# Tuning a minibinder against a Bacillota oxidoreductase

The target is an NAD(P)H-dependent oxidoreductase from Bacillota, or possibly one domain of it. Its site centres on a hydrophobic strand, flanked by a helix and a tryptophan-bearing loop. The 77-residue binder pairs its first strand with the target's and sets a helix on each side.

Target sequence: MKTIVYAHPWDGSYNHAILTSITEKLETKKEPFQVIDLYKDGFNPVFTAEELKHFHKGETPYSLVKDYQEKLKQSTELVFIFPVWWWDLPAMLKGFIDKVMLSGFAFIEDQNTGTLKGLLTNIKKNNRYLNINYR

Starting binder: MAALRPKVYFIASADVPPSDPDMQAFVRRLNKQFGPSVVVITDEGNAYKFLIKNGEIVKIKKLTDDELIDFIVDGSD

Here is the predicted structure of the unmutated complex.
């Protein structure tokens, strides 16, 4: 399953044109895919105290975060489409990484999850960027 | 070896040329943080695919819009 994570607030953007061209071609080829549109879904990028309470168990209290995690478990390819802001990821996409991708890393030491095995392994290798207080 | 990782593509838009040193630092940071991945920087109608070996940018290839879309849809090499 190809999963496309789209993080741009404006439908008139070049990023949106790229997204549309990719999805139209996948539809024409009848290839399965999923789109996660963070702005359209109203995703909250802010890591909360309630999330911190559950983080050490690899759990989340939020249904939208659980839904995103399920889509990632099914994924063999990940496509991130976003603007570069301040030489980095936009806050919306950084929040997706913090809340959706990193919850498994804090709980799963060196465990493999199958679908994201390589990505999880590589992110764990660079753990100095995962400076989250687990208390 | 390739079977141990999902293929990860970053399609990131910026208003700077691909030779910009801060942009290239960002591309290297993505590779370091997320491991082997495909990074494409777009600049209003231009697309630039970055080839990284051993943490170094070794080639930057310009893509047309059609080449970019086909590359993402049909898979990378």
């Amino acid at each position: 399953m190809k999963t496309i994570v789209y993080a741009h607030p404006w439908d008139g953007s070049y990023n949106h044109a790229i997204l549309t061209s990719i999805t139209e071609k996948l539809e024409t080829k009848k290839e399965p895919f999923q789109v996660i549109d963070l702005y359209k879904d109203g995703f909250n990028p802010v890591f909360t105290a309630e999330e911190l309470k559950h983080f050490h168990k690899g759990e989340t209290p939020y249904s939208l975060v659980k839904d995103y995690q399920e889509k990632l478990k099914q994924s063999t390819e990940l496509v991130f489409i976003f603007p570069v802001w301040w030489w980095d990821l936009p806050a919306m996409l950084k929040g997706f990484i913090d809340k959706v991708m990193l919850s498994g890393f804090a709980f799963i030491e060196d465990q493999n999850t199958g679908t994201l095995k390589g990505l999880l392994t590589n992110i764990k290798k660079n753990n100095r960027y995962l400076n989250i207080n687990y208390r | 070896m390739a079977a141990l990782r999902p293929k990860v593509y970053f399609i990131a838009s910026a208003d700077v040329p691909p030779s910009d040193p801060d942009m290239q630092a960002f591309v290297r940071r993505l590779n370091k943080q997320f491991g082997p991945s495909v990074v494409v920087i777009t600049d209003e109608g231009n697309a630039y695919k970055f080839l990284i070996k051993n943490g170094e940018i070794v080639k930057i290839k310009k893509l047309t819009d059609d080449e970019l879309i086909d590359f993402i849809v049909d898979g990378s090499d």

All structures and effects on binding here are computational predictions, not measurements. Mutations are always in the binder, and each mutant is built on, and compared with, the best design so far.

## Mutant 1

Q: Binder Y9 pairs with the target strand. In the first helix, F26 and R29 meet the target's W87 loop, while K32 has no steady partner. What do Y9W, F26W, R29Q and K32L do?

A: The mutant is predicted to bind far worse. Strand pairing survives, but W26 loses target L89 and Q29 loses the hydrogen bond to target W87. Although W26 makes its own bond there, it may fit the loop poorly.

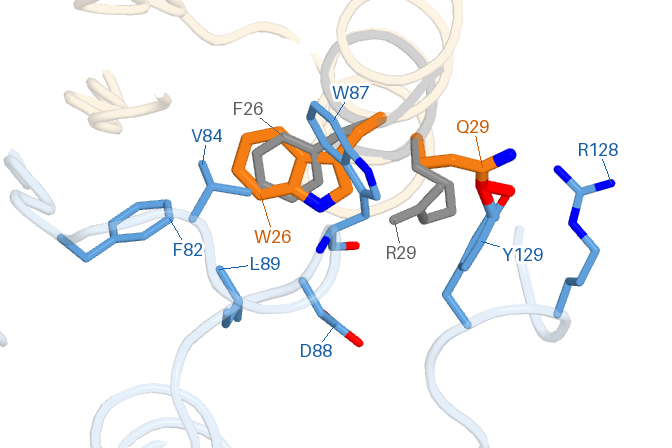
F26W and R29Q near target W87, D88 and L89, with old side chains gray, new ones orange and target residues blue. Here and below, any dashes link polar atoms that lie close in one sampled model; a bond that most other predictions lack is treated as absent in the text.

## Mutant 2

Q: In the binder's opening loop, R5 touches target N122 and P6 touches target T76 and L119. Strand residue V8 meets target L78 and F80. How do R5G, P6L and V8L fare?

A: This design is predicted to bind better, and all three mutations carry forward. L6 nestles against target S75, T76, L78 and L120 and forms a backbone hydrogen bond with L119. Replacing proline frees a backbone NH and extends the side chain, which may explain the gain.

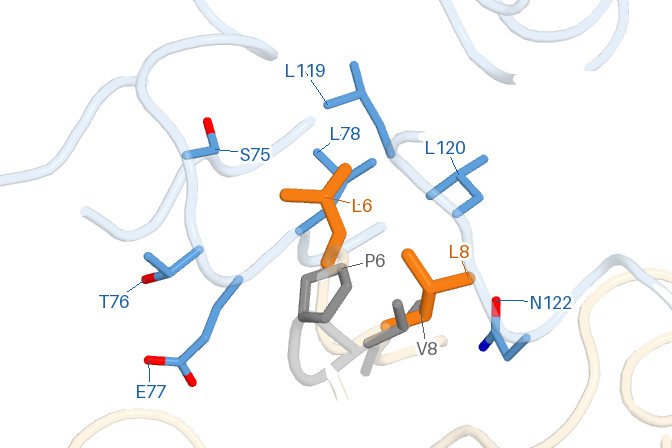
P6L and V8L beside target T76, L78, L119 and L120.

## Mutant 3

Q: Loop residue L4 grazes target T121. In the binder's helices, D22 touches target W87, D65 hydrogen-bonds to target Y14, and F71 has no steady partner. What follows from L4F, D22R, D65E and F71K?

A: Predicted binding is better, and all four are kept. F4 lies against target M101, A106 and F107, its backbone bonding to L119 and L120. E65 keeps its bond and adds target I18. Burying the new ring in a hydrophobic patch is plausibly a major contribution.

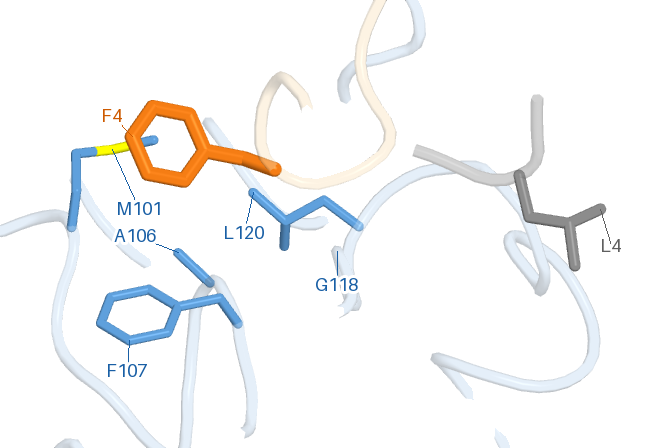
L4F near target M101, A106 and F107, with the old binder overlaid on the new pose.

## Mutant 4

Q: Terminal M1 touches target L116. On the second helix, I69 meets target I18, S21, I22 and K25, and D74 forms a salt bridge with target K29. Do M1Q, I69V and D74E matter?

A: The mutant is predicted to bind about as well and is not kept. Q1 disengages, V69 loses target I18, and the bridge fades. These contacts may be dispensable, or offset as binder L68 settles on target I18.

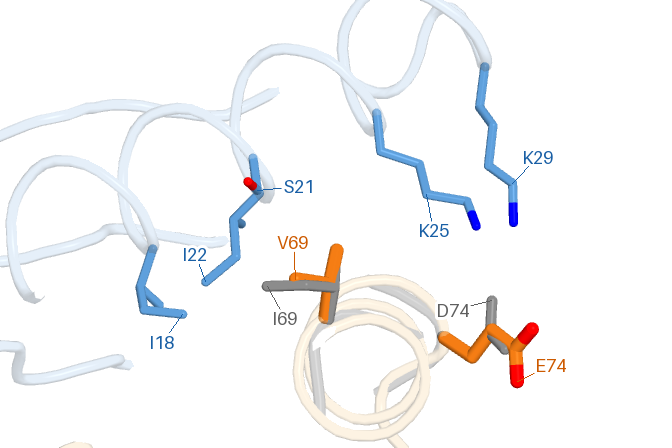
I69V and D74E facing target I18, K25 and K29.

## Mutant 5

Q: Binder Y9, I11 and A12 line the target strand, and F26 spans target F82, V84, W87, D88 and L89. What about Y9V, I11W, A12V and F26V?

A: Far worse binding is predicted. The binder shifts, losing backbone bonds from position 9 to target L78 and from 11 to target F80. V26 reaches only target V84 and W87. Bulky W11 may pry the strands apart.

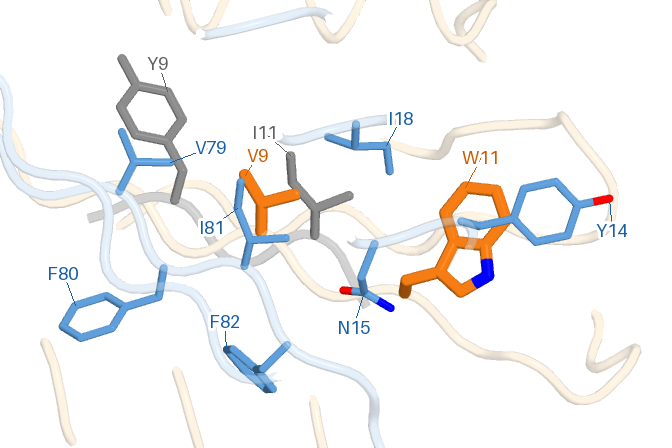
I11W and Y9V near target I18, V79 and F80, with the old binder overlaid on the new pose.

## Mutant 6

Q: M1 touches target L116, L6 sits by target L78, I11 meets target I18, V79 and I81, and loop residue G45 brushes target Y14. What do M1Q, L6Y, I11V and G45D change?

A: Predicted binding is about the same, so none is kept. V11 covers less surface but preserves strand pairing. Y6 hydrogen-bonds to the backbone of target L72, perhaps balancing the losses.

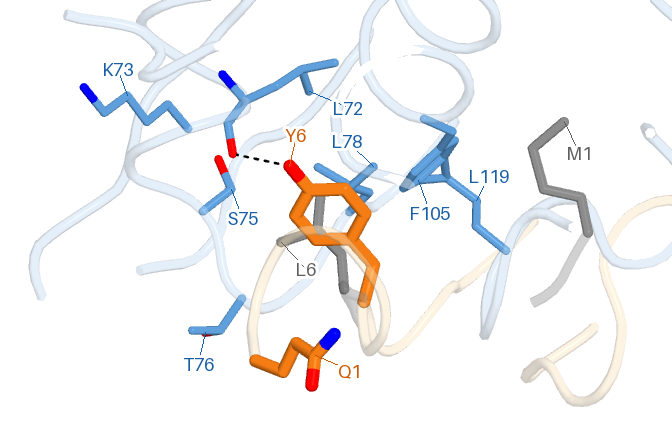
L6Y and M1Q with target L72, S75, T76 and L78.

## Mutant 7

Q: Binder G5, L30 and G75 only skim the target, while second-helix I72 rests on target I22 and V79. How do G5Q, L30V, I72M and G75H perform?

A: The mutant is predicted to bind worse. H75 gains a hydrogen bond to target E77, but binder F4 leaves its hydrophobic patch. Glycine at position 5 may allow the backbone shape that seats F4.

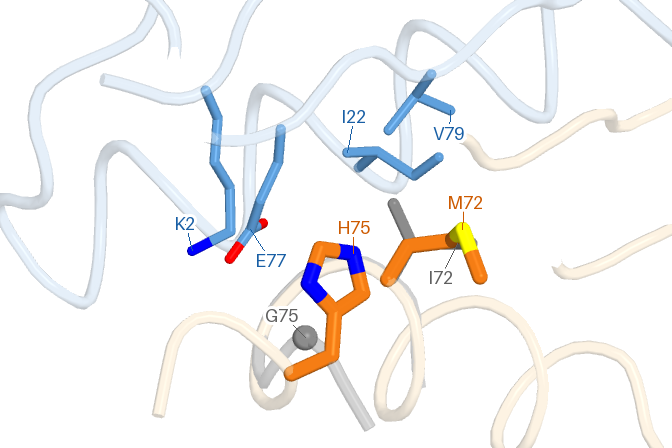
I72M and G75H near target K2, I22, E77 and V79.

## Mutant 8

Q: Binder F4 occupies its patch, Y9 touches target E77 and V79, F10 meets target F80 and F82, and I69 lies on the target helix. What comes of F4L, Y9N, F10M and I69R?

A: This combination is predicted to bind far worse. The binder moves, L4 retains only target F107, N9 keeps only backbone bonds, and R69 puts positive charge beside target K25. Lost packing and repulsion probably add up.

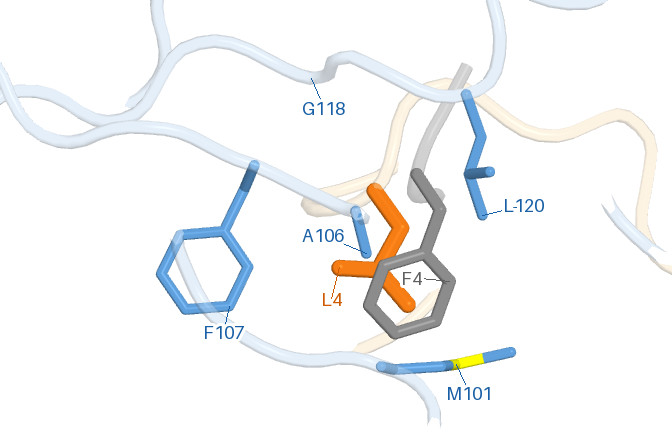
F4L beside target M101, A106 and F107.

## Mutant 9

Q: I11 touches target I18, V79 and I81, L30 grazes target L89, and E65 bonds to target Y14. What happens with I11V, L30A and E65R?

A: Predicted binding is worse. V11 loses target I18 and V79, A30 disengages, and R65 trades its bond for ones to target A17 and S21. Since mutant 6 tolerates I11V, the other mutations or the combination may be responsible.

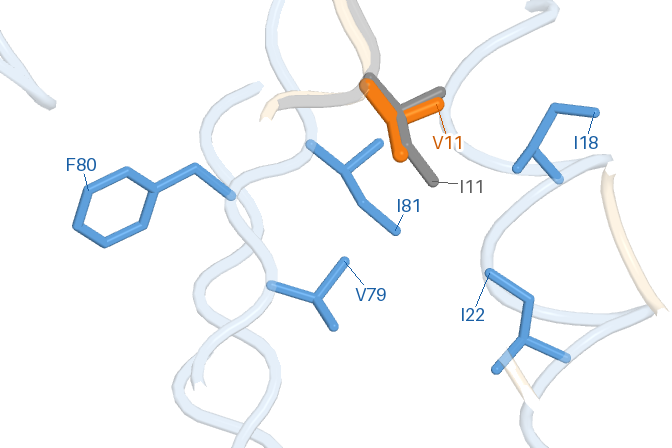
I11V among target I18, V79 and I81.

## Mutant 10

Q: In the binder's helices, F34 touches target I97, L68 brushes target I18, and D74 pairs with target K29. Where do F34V, L68Y and D74N lead?

A: The design is predicted to bind worse. V34 loses contact, binder I69 slips off target I18 and S21, and a hydrogen bond replaces the salt bridge. Mutant 4 tolerates losing that bridge, so reduced packing seems the likelier cause.

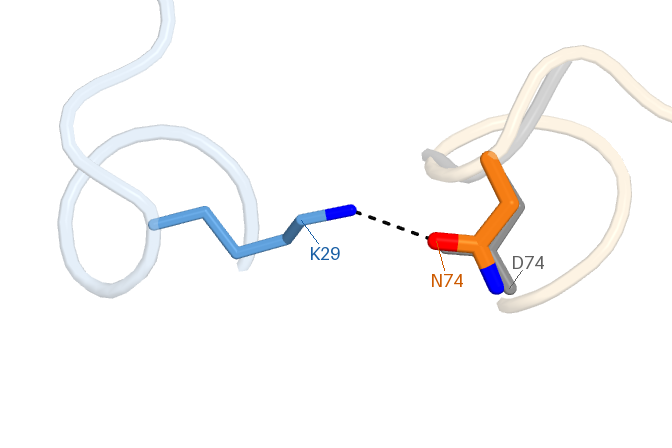
D74N opposite target K29.

## Mutant 11

Q: Strand residue A14 touches target V84, while binder E65 and I69 cover the target helix from Y14 to K25. What do A14V, E65W and I69E bring?

A: Worse binding is predicted. W65 spreads along that helix, but E69 gives up target I18 and I22 while bonding to S21. A carboxylate probably suits this greasy surface poorly.

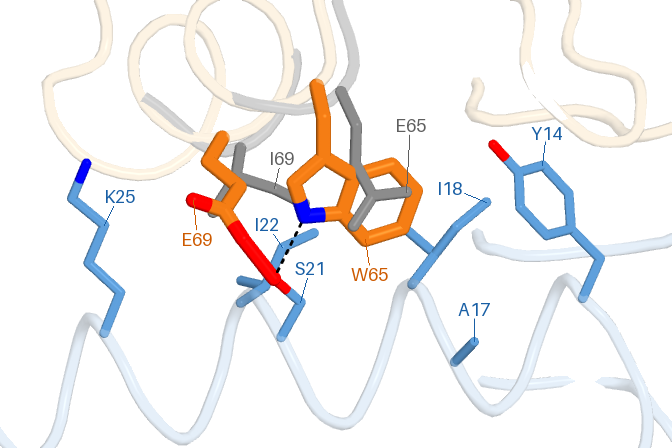
E65W and I69E along target Y14, I18, S21 and K25.

## Mutant 12

Q: L6 sits by target L78 and L120, binder T42 and E44 lie near target Y14, and I69 meets the target helix. Do L6Y, T42I, E44K and I69V make a difference?

A: The mutant is predicted to bind similarly and is set aside. Y6 again bonds to target L72, and V69 retains most of its packing. Binder F4 loses its backbone bonds, suggesting they are not essential.

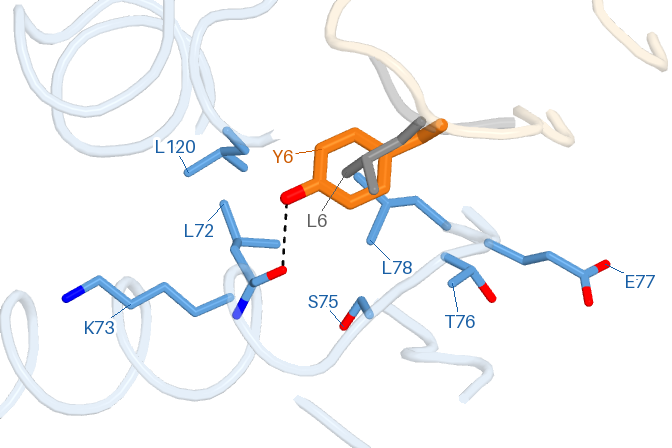
L6Y near target L72, T76 and L78.

## Mutant 13

Q: M1 touches target L116, L6 target L78, loop residue D20 target W87, and E65 target Y14. How about M1Q, L6F, D20N and E65L?

A: Predicted binding hardly changes, and nothing carries forward. F6 adds target L72, N20 keeps its contact, and L65 cannot hydrogen-bond to target Y14. That bond appears replaceable.

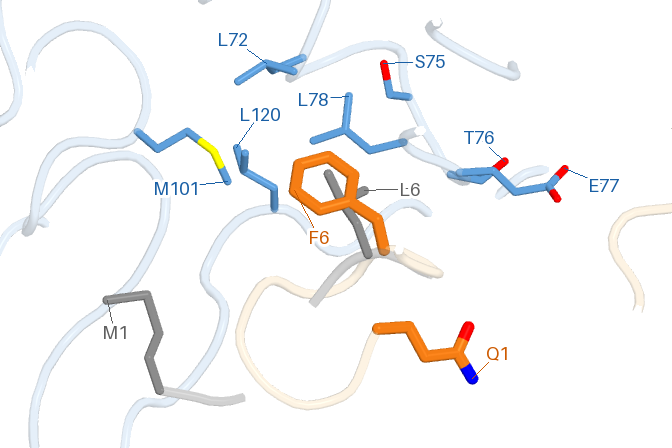
L6F and M1Q with target L72, L78 and L120.

## Mutant 14

Q: L6 rests near target T76, A12 on target F82, and F26 against the target's W87 loop. What results from L6I, A12L and F26W?

A: This mutant is predicted to bind worse. The new side chains keep their partners and add contacts, yet binder K7 loses a backbone bond to target T76, and I11 leaves target I18. Extra bulk may displace neighbours.

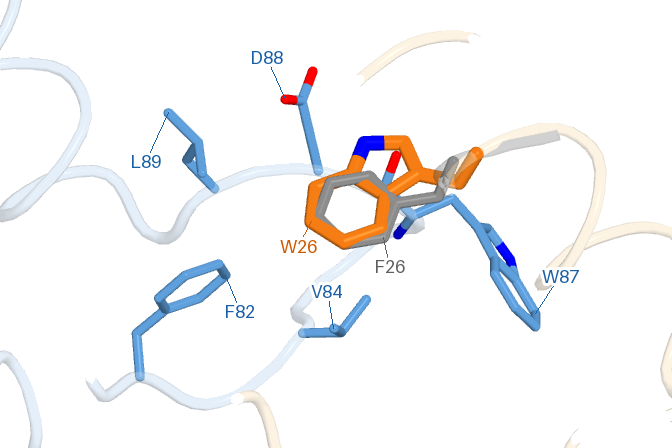
F26W against target F82, V84, W87, D88 and L89.

## Mutant 15

Q: K7 pairs with the backbone of target T76 and L78, F26 fills the space by target W87, and binder E44 and E65 lie near target Y14. What do K7Q, F26R, E44T and E65D do?

A: Predicted binding is far worse. R26 forms a salt bridge with target D88 but abandons its hydrophobic partners, and Q7 loses the bond to target T76. A charge pair seems a poor substitute for the buried ring.

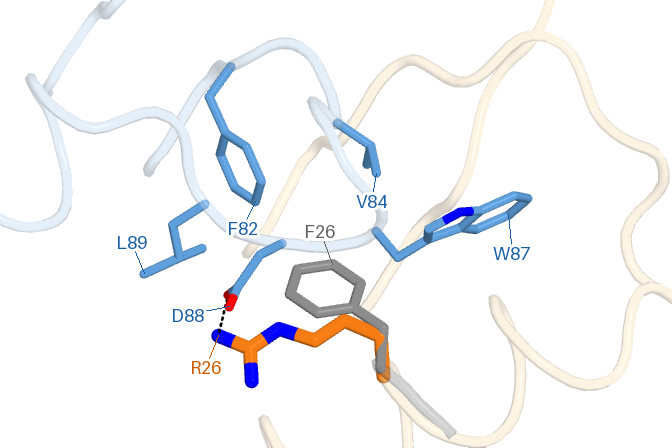
F26R near target F82, W87 and D88.

## Mutant 16

Q: F10 meets target F80 and F82, binder F26 and R29 hold the target's W87 loop, and E44 skims target Y14. How do F10Y, F26L, R29M and E44R fare?

A: The mutant is predicted to bind worse. Y10 keeps its partners, but L26 reaches only target V84 and D88, and M29 loses the bond to target W87. A looser hold on the loop is the likely reason.

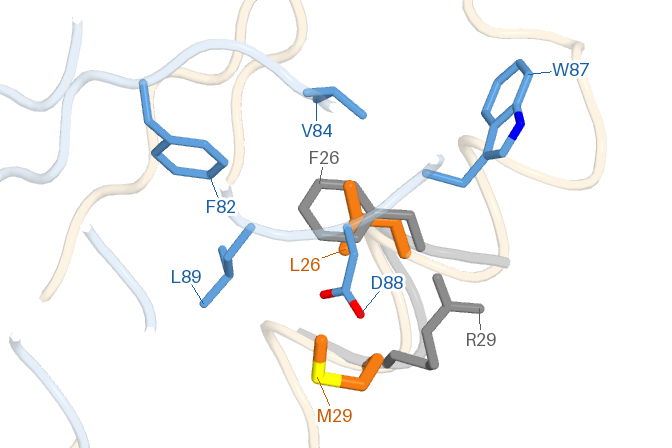
F26L and R29M beside target V84, W87 and D88.

## Mutant 17

Q: G5 grazes the target loop around L120, binder F10 and I11 flank the target strand, and I69 meets the target helix. What follows from G5S, F10M, I11Y and I69W?

A: Far worse binding is predicted. Y11 reaches target I22, the binder shifts, and F4 leaves its patch. Crowding from the larger rings, loss of glycine's flexibility, or both could explain this.

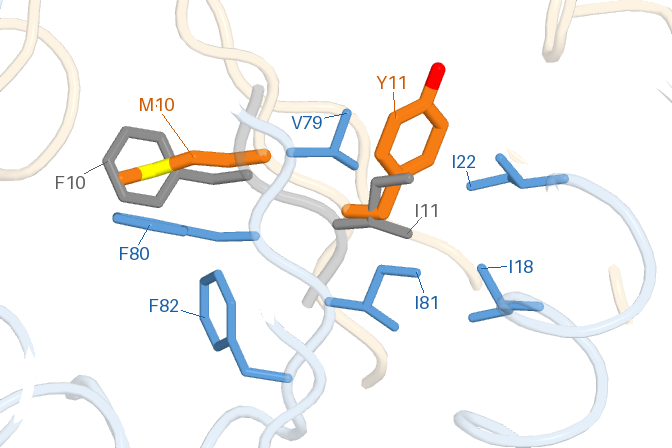
I11Y and F10M near target I18, I22, F80 and F82.

## Mutant 18

Q: L8 touches target L78, F10 target F80 and F82, F26 the target's W87 loop, and I72 target I22 and V79. What about L8M, F10V, F26H and I72F?

A: The design is predicted to bind far worse. V10 loses target F80, and H26 loses target F82 and L89 despite bonding to the backbone of W87. Weaker aromatic packing probably outweighs gains such as M8 reaching target F80.

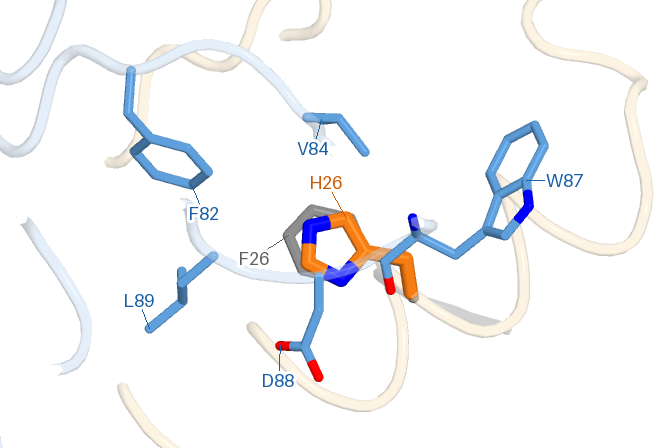
F26H among target F82, V84, W87, D88 and L89.

## What this target wants

The best design overall is mutant 3, carrying L4F, R5G, P6L, V8L, D22R, D65E and F71K.

Final binder: MAAFGLKLYFIASADVPPSDPRMQAFVRRLNKQFGPSVVVITDEGNAYKFLIKNGEIVKIKKLTEDELIDKIVDGSD

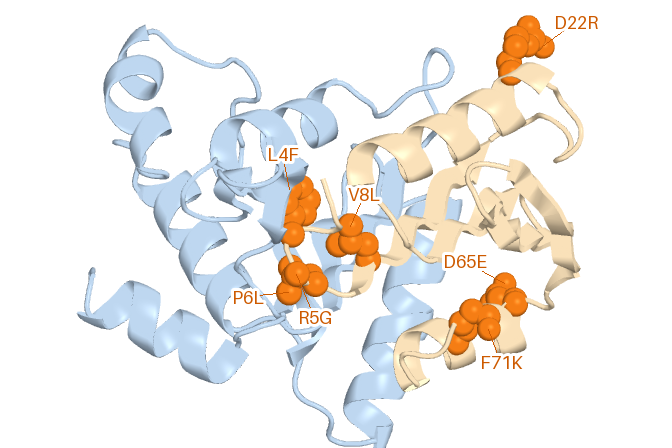
The final complex, with the target pale blue, the binder pale orange and side chains changed from the start as orange spheres.

Because mutations come in groups, single-position lessons are inferences. The predictions favor an intact binder strand paired with target T76 to V84, carrying Y9, F10 and a compact aliphatic residue at 11. They also favor binder F26 against target F82 and the W87 loop, supported by R29; every mutant replacing F26 is predicted to bind worse.

In the binder's opening loop, they favor F4 on target M101, A106 and F107, glycine at 5, and leucine or an aromatic ring at 6. Against the target helix, they favor isoleucine or valine at binder position 69, while position 65 looks more forgiving.

The predictions argue against large rings at binder positions 11 and 69, charge at 26 or 69, and shrinking the aromatic anchors, even when a new hydrogen bond or salt bridge comes in exchange.